The starting design was an antibody Fv, a pair of heavy-chain and light-chain variable domains, set against an SCP2 domain-containing protein from a Methanomicrobia archaeon. All structures and binding effects described here were predicted by computation, and none was measured. Residues are numbered sequentially along each chain.

Target sequence: MYTLLKQLGIEAEEKGKQELEGPAKAIKTAFYRVLAPIVFNIQTETECYCYIFQKDGSVTLLTELDDKPDVTLIGPYEEVLYLLQTRDKERFEMAQRTRTIKIDTNTFQGSLAVTKLREMFL

Starting design: VH: QVQLLQGGAGLLKPSETLSLTCAVYGGSVRKYYWSWIRQPPGKGLEWIGEIDNFGNTYYNPSLESRISISVDTSKNQVFLRVRFVTAADTAVYFCSGGGYYNVYYTGPAIWGQGTMVTVSS VL: DIVMTQSPLSLPVTPGEPASISCRSSQSLPNEYGYDQLVWYLQKPGQAPHLLIYLASNRLSGVPGRFSGSGSGTDFTLKISRVEVEDVGVYYCMQLLEMPYTFGQGTKLEIK

Backbone model:
Amino acid sequence: MYTLLKQLGIEAEEKGKQELEGPAKAIKTAFYRVLAPIVFNIQTETECYCYIFQKDGSVTLLTELDDKPDVTLIGPYEEVLYLLQTRDKERFEMAQRTRTIKIDTNTFQGSLAVTKLREMFL
Amino acid sequence: QVQLLQGGAGLLKPSETLSLTCAVYGGSVRKYYWSWIRQPPGKGLEWIGEIDNFGNTYYNPSLESRISISVDTSKNQVFLRVRFVTAADTAVYFCSGGGYYNVYYTGPAIWGQGTMVTVSS
Amino acid sequence: DIVMTQSPLSLPVTPGEPASISCRSSQSLPNEYGYDQLVWYLQKPGQAPHLLIYLASNRLSGVPGRFSGSGSGTDFTLKISRVEVEDVGVYYCMQLLEMPYTFGQGTKLEIK
């Protein structure tokens, strides 16, 4: 899972910095300019991770949970790995509906950030 | 650590509206899926409905037209309303929080003490 | 609606002996991810139900090791390896696959 999350983090960083440098609409950059820093925990039964998204588009990946996250993805290792590998939006939504996975919005900023995070990873 | 304290009226006349509260202590109401479950005296358990962590409501079709479940995040409380009650609605009403243990959803796991509701016949 | 059928409905037991409770569902309970959407509760006299087993076989923390859940698909069993007096109450299975969520009728465990 670490290698996958590192690659997804590099991808998100590249896109975020490109959006911040381009003539983007204020809504498209609001995640970085208004909401960031955003702390995104990923919790499985075997492995735990944390992304930190900075205002400048920088993305840090840690191999531990933050104690004050904005958003937390919770689920079984194999299901979280499969969903992030395939990036199948419909299967992800089904996994949420069946409570196989959970998205917690731990803060108000997290509740506003979740749509952008879905776009980054799905 | 999360504790539920139930409140609301226990004695009603037919056609009245049942209103129950569930106060959440030691945790955020936003972290759980909230169910209401009832038990007529000497009988089994019936799931009434639930509200998820995004505010979507799901009701047992047997009660759907009469029932409302809501959350007030500022008060950290969950509510149940049942309109047009009859003697058949006489039961102990439980609020329950469903959460995750070892990353798996467990179903209703945190239970209030129950509120006895009697509807006169 | 998914119908949950428990047997027996009354289960008198001598302390120290095993007990076995059956729960059958009208539909197969694994979700699309293969997790059996079945839980077991114990309701002790005068109390709210408390969760014993989730996903058919997983004990919740603090539940004594004498309790075990097994089965898959439509047939599930709760076993108590050696019944203690504190195990008295009504046991319910509940399905979480499809709303409305439904309970079995209950099995009343009593000491002989």
């Amino acid at each position: 899972m670490y290698t996958l999350l590192k690659q997804l983090g590099i991808e998100a960083e590249e896109k975020g910095k490109q959006e911040l440098e381009g003539p983007a609409k204020a809504i498209k950059t609001a995640f970085y300019r208004v909401l960031a820093p955003i702390v995104f925990n990923i919790q499985t039964e075997t492995e735990c991770y944390c992304y930190i998204f900075q205002k400048d588009g920088s993305v840090t990946l840690l191999t531990e949970l933050d104690d004050k996250p904005d958003v937390t993805l919770i689920g079984p290792y194999e299901e979280v790995l499969y969903l992030l590998q395939t990036r199948d939006k419909e299967r992800f939504e089904m996994a949420q509906r069946t409570r196989t996975i959970k998205i917690d919005t731990n803060t108000f900023q997290g509740s506003l950030a979740v749509t952008k995070l879905r776009e980054m990873f799905l | 650590q999360v504790q539920l304290l139930q409140g609301g009226a226990g004695l009603l006349k037919p056609s009245e509206t049942l209103s129950l509260t569930c106060a959440v202590y030691g945790g955020s109401v936003r972290k759980y899926y909230w169910s209401w479950i009832r038990q007529p005296p000497g009988k089994g358990l019936e799931w009434i409905g639930e509200i998820d962590n995004f505010g979507n409501t799901y009701y047992n079709p047997s009660l759907e037209s009469r029932i409302s479940i809501s959350v007030d995040t500022s008060k950290n409380q969950v509510f149940l309303r049942v309109r047009f009650v009859t003697a058949a609605d006489t039961a102990v009403y439980f609020c329950s929080g469903g959460g995750y243990y070892n990353v798996y959803y467990t179903g209703p796991a945190i239970w209030g003490q129950g509120t006895m509701v009697t509807v006169s016949s | 609606d998914i119908v949950m059928t428990q047997s027996p409905l009354s289960l008198p037991v001598t302390p120290g002996e095993p007990a076995s409770i059956s729960c059958r569902s009208s539909q197969s309970l694994p979700n699309e991810y293969g997790y059996d959407q079945l839980v077991w509760y114990l309701q002790k006299p005068g109390q709210a139900p408390h969760l014993l087993i989730y996903l058919a076989s997983n004990r919740l923390s603090g539940v004594p090791g004498r309790f075990s859940g097994s089965g898959s698909g439509t047939d599930f069993t709760l076993k108590i390896s050696r019944v203690e007096v504190e195990d008295v109450g009504v046991y319910y299975c509940m399905q979480l696959l499809e709303m409305p969520y439904t309970f079995g009728q209950g099995t009343k465990l009593e000491i002989k």

Heavy-chain CDR-H1 and CDR-H2 lay along the target strand K102 to D104, and heavy-chain E50 formed a salt bridge with target R99 in the preceding loop. CDR-H3 reached from that loop to the target segments Q43 to E45 and I74 to P76. Light-chain CDR-L1 rested against the target's helical residues E79, R91, M94 and A95.

The first round tested heavy-chain Y100L. This CDR-H3 tyrosine had hydrogen-bonded to the backbone of target R99 and I101 while packing against both residues and K102. The substitution was predicted to impair binding and was dropped. Leucine touched target I74 and K102, and heavy-chain F54 gained contact with target I103, but the hydrogen bonds were gone. A shorter side chain with no hydroxyl probably could not secure the target loop.

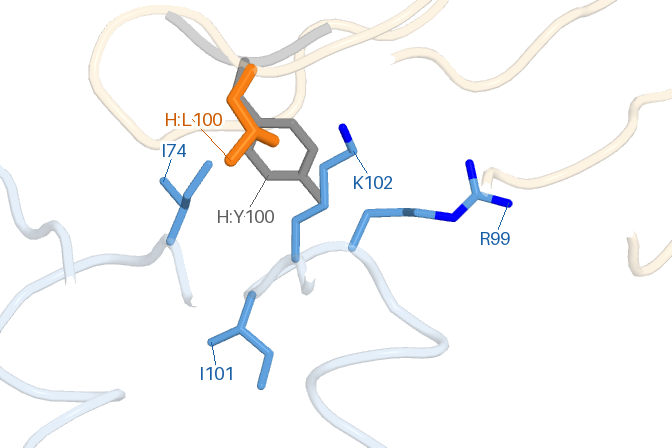
Heavy-chain Y100L with target I74, R99, I101 and K102, showing the old side chain in gray, the new one in orange and the target residues in blue. Dashes in these pictures mark polar contacts in a single prediction; some don't hold up in repeat predictions, and the text doesn't count them.

Round two made heavy-chain Y104N, replacing a CDR-H3 ring that lay against target P76. The variant was far inferior by the score and was set aside. It could not be placed reliably on the target, so its contacts were unknown. Aromatic rings pack well against proline, and a small polar amide was probably a poor substitute.

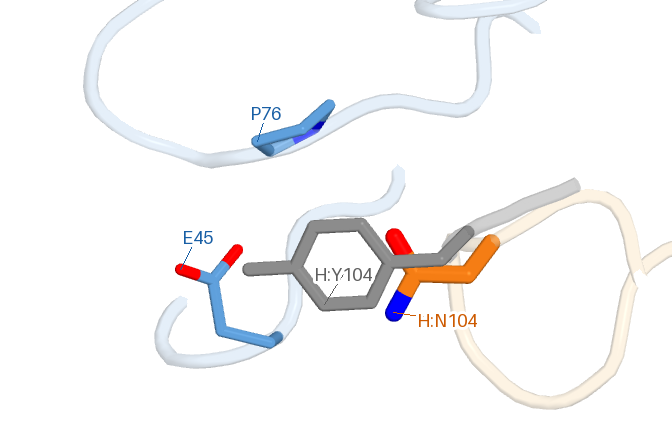
Heavy-chain Y104N with target E45 and P76.

Next came heavy-chain V103H. The valine had nestled among target Q43, T44, E45, I74, G75 and P76. Histidine was expected to reduce affinity sharply and was discarded. No dependable model of the complex emerged, perhaps because a larger, more polar ring did not fit between the two target segments.

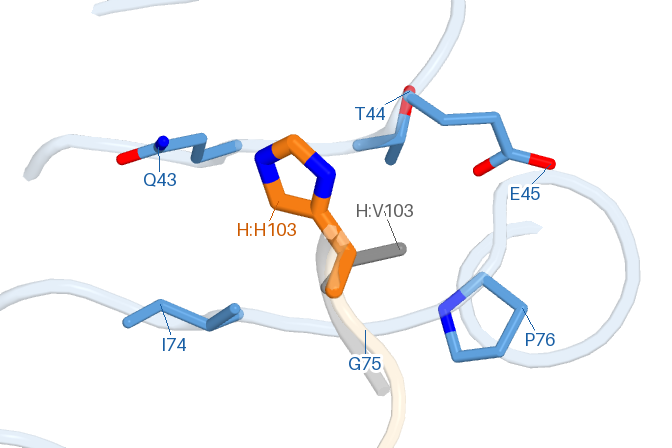
Heavy-chain V103H with target Q43, T44, E45, I74, G75 and P76.

Round four moved to CDR-L1 with light-chain E32Y, where glutamate had leaned on target M94. The change was predicted to be tolerated, with no clear gain, so glutamate stayed. Tyrosine hydrogen-bonded to target R91 instead of touching M94, apparently trading one contact for another of similar worth.

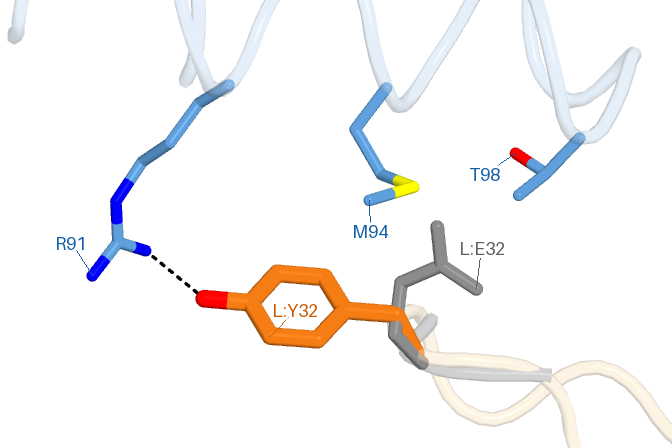
Light-chain E32Y with target R91, M94 and T98.

Light-chain N31D, in round five, altered an asparagine that only grazed target T98 and T100. It was predicted to destabilize the complex and was not kept. Aspartate brushed the same threonines just as lightly, so the contacts did not explain the loss. One possibility is that a negative charge was unwelcome beside light-chain E32.

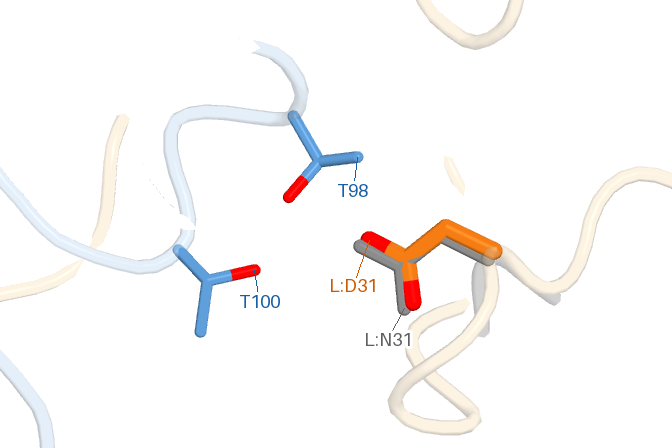
Light-chain N31D with target T98 and T100.

Round six tried heavy-chain K31Y in CDR-H1, where lysine had hydrogen-bonded through its own backbone to target K102. This substitution was expected to enhance affinity, and the variant became the best design so far. Tyrosine kept the backbone bond and added packing against target D104, while heavy-chain R30 shifted its hydrogen bond from the backbone of target T105 to that of N106. The ring probably covered the strand better, and removing a positive charge near target K102 may also have helped.

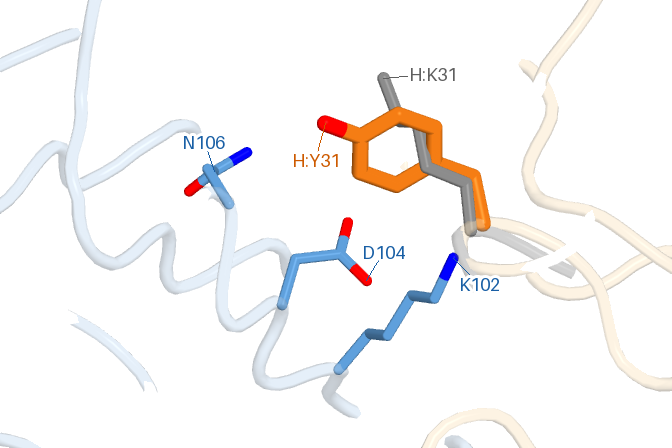
Heavy-chain K31Y with target K102, D104 and N106.

With K31Y in place, round seven tested heavy-chain V103L, at a valine that now contacted target T44, E45, I74 and G75. Leucine was predicted to be severely damaging, and valine was retained. The variant had no trustworthy placement on the target. Leucine is nonpolar like valine, so this result and the histidine result together suggested a limit of size or shape, with room for only a compact side chain.

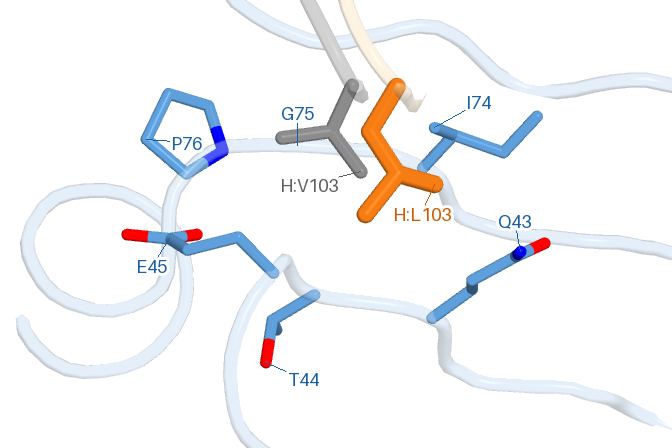
Heavy-chain V103L with target Q43, T44, E45, I74, G75 and P76.

In round eight, heavy-chain F54W enlarged a CDR-H2 ring that rested on target I103. Predicted binding was essentially unchanged, and phenylalanine remained. Tryptophan kept the I103 contact and also reached target T105 and V114. There was evidently room for it, but touching more of the target did not in itself make a better design.

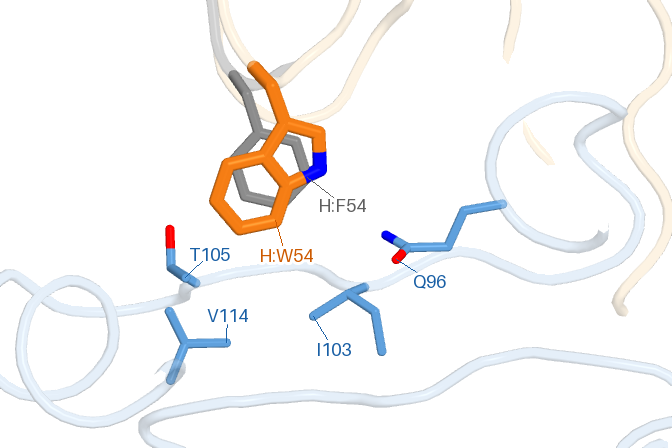
Heavy-chain F54W with target Q96, I103, T105 and V114.

Round nine made heavy-chain Y100N. The tyrosine was still hydrogen-bonded to the backbone of target R99 and I101, and packed against R99 and K102. Asparagine was predicted to impair binding greatly and was rejected. The modelled complex was too uncertain to interpret. An amide can form hydrogen bonds, but this one probably lacked both the reach and the packing surface of tyrosine.

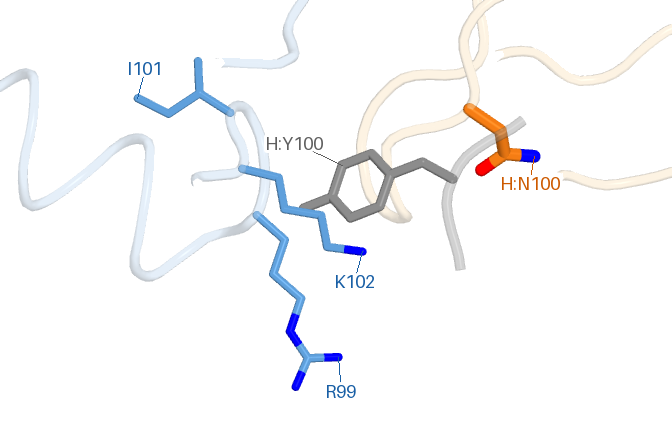
Heavy-chain Y100N with target R99, I101 and K102.

Light-chain Y35H followed, changing a CDR-L1 tyrosine that lay against target E79. The result was inferior by the score, and the best design so far stood. Histidine made no consistent contact with the target. Heavy-chain Y33 gained packing on target K102, but heavy-chain Y105 lost its hydrogen bond to target R99, light-chain E32 left target M94, and light-chain Y33 lost its bond to the target R91 backbone. The shorter ring may have fallen short of E79 and let neighboring contacts slip.

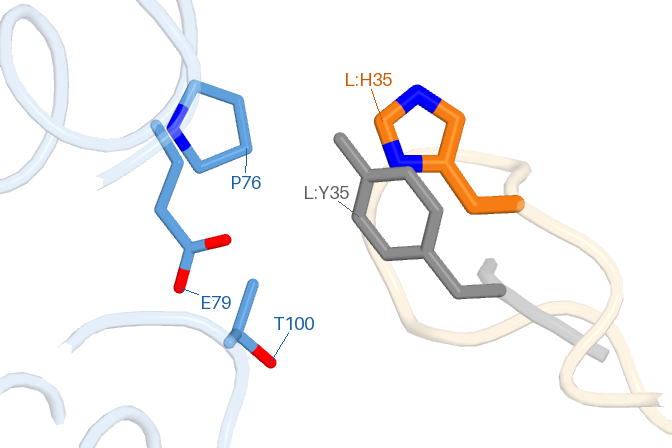
Light-chain Y35H with target P76, E79 and T100.

Round eleven removed a hydroxyl with light-chain Y33F. The tyrosine had packed against target E79, R91, A95 and T100 and hydrogen-bonded to the backbone of R91 and A95. Phenylalanine was predicted to improve binding and joined K31Y in the best design so far. It gave up those hydrogen bonds but kept the packing and also touched target M94. Backbone groups within a helix usually have partners already, so the hydroxyl may have earned too little to repay the cost of taking it out of water.

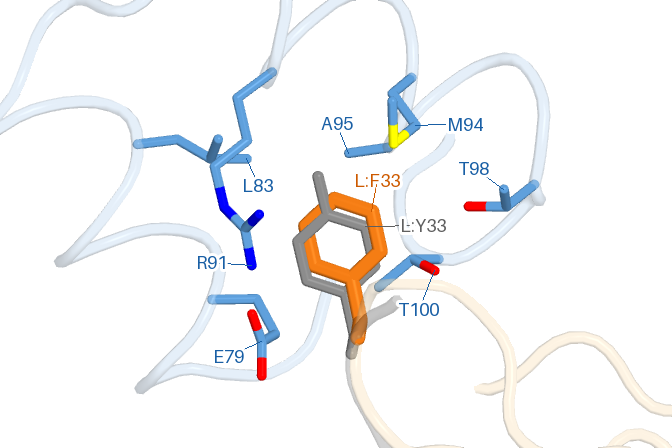
Light-chain Y33F with target E79, L83, R91, M94, A95, T98 and T100.

Round twelve introduced heavy-chain Y100D, replacing the tyrosine that bonded to the target R99 and I101 backbone and lay against R99 and K102. A large drop in affinity was expected, so the change was not carried forward. No credible bound arrangement was found. Although target R99 and K102 are positively charged, an acid did not suit the site. As with leucine and asparagine, the likely problem was losing a long aromatic side chain with a hydrogen-bonding tip.

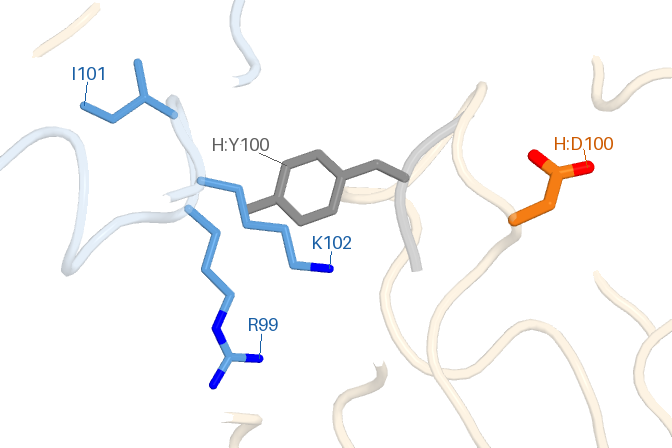
Heavy-chain Y100D, laid onto the earlier design's pose, with target R99, I101 and K102.

Heavy-chain Y105H came next, at a CDR-H3 tyrosine that both packed against target R99 and hydrogen-bonded to it. Histidine was predicted to destabilize the complex strongly and was discarded. Its position on the target could not be established. The smaller ring plausibly offered the arginine less surface and could not reproduce the hydrogen bond.

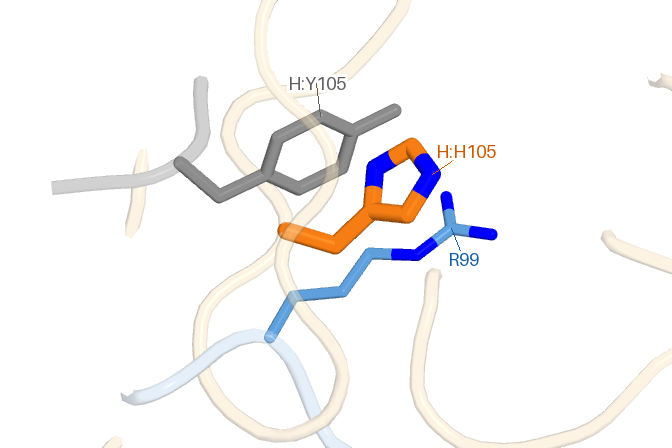
Heavy-chain Y105H, laid onto the earlier design's pose, with target R99.

Round fourteen tested heavy-chain Y33Q in CDR-H1, where another ring lay against target R99. The substitution was predicted to be damaging, and tyrosine stayed. Glutamine still packed on R99 and added a hydrogen bond to it, and light-chain Y101 gained one too. These bonds apparently did not make up for the aromatic face, which can interact favorably with arginine's positive charge.

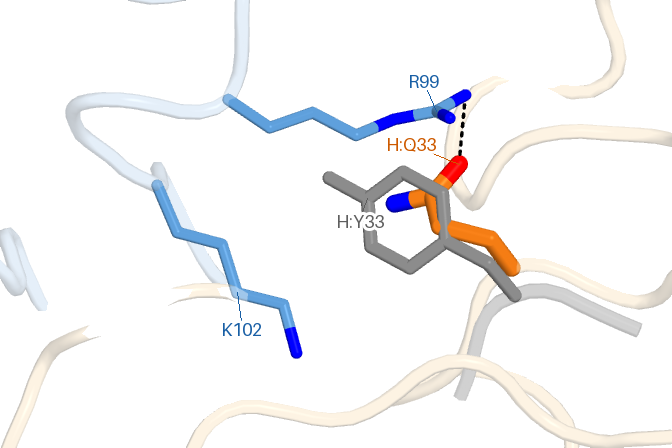
Heavy-chain Y33Q with target R99 and K102.

In round fifteen, light-chain Y35R replaced a tyrosine that now hydrogen-bonded to target E79 and packed against E79 and T100. The variant was about level by the score and was not adopted. Arginine formed a salt bridge with E79. Heavy-chain Y33, N53 and F54 gained contacts with target K102, D104 and T105, respectively, while light-chain E32 and F33 left target M94, and F33 also left target R91. Unlike histidine, arginine seemed long enough to engage E79, but the gains and losses apparently cancelled.

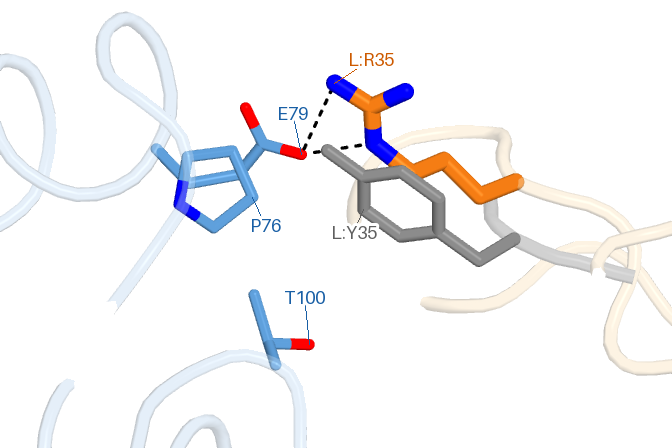
Light-chain Y35R with target P76, E79 and T100.

The best design overall carried heavy-chain K31Y and light-chain Y33F. It was far superior to the starting design by the score, and its interface was predicted with confidence.

Final design: VH: QVQLLQGGAGLLKPSETLSLTCAVYGGSVRYYYWSWIRQPPGKGLEWIGEIDNFGNTYYNPSLESRISISVDTSKNQVFLRVRFVTAADTAVYFCSGGGYYNVYYTGPAIWGQGTMVTVSS VL: DIVMTQSPLSLPVTPGEPASISCRSSQSLPNEFGYDQLVWYLQKPGQAPHLLIYLASNRLSGVPGRFSGSGSGTDFTLKISRVEVEDVGVYYCMQLLEMPYTFGQGTKLEIK

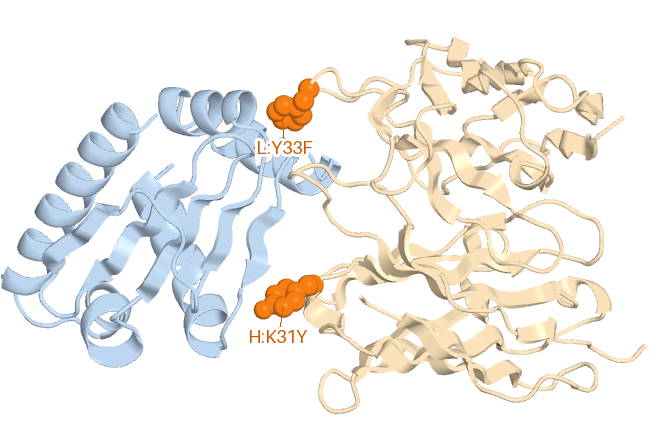
The whole final complex, with the target in pale blue, the binder in pale orange and the side chains that differ from the start as orange spheres.

For this target, the predictions favored surrounding R99 with heavy-chain tyrosines: Y33 and Y105 against its side chain, and Y100 bonded to the backbone there and at I101. The salt bridge from heavy-chain E50 was also present, though untested. They favored compact heavy-chain V103 between the target's T44 and G75 segments, and the ring of heavy-chain Y104 on target P76. Along the target strand, tyrosine was preferred to lysine at heavy-chain 31, and either phenylalanine or tryptophan served at heavy-chain 54.

On the helical side, the predictions favored a nonpolar ring at light-chain 33 and a long side chain able to bond with target E79, tyrosine or arginine, at light-chain 35. Light-chain 32 accepted glutamate or tyrosine. They argued against enlarging heavy-chain V103, putting aspartate at light-chain 31, or exchanging the interface tyrosines for shorter side chains, even when the replacement offered a new hydrogen bond.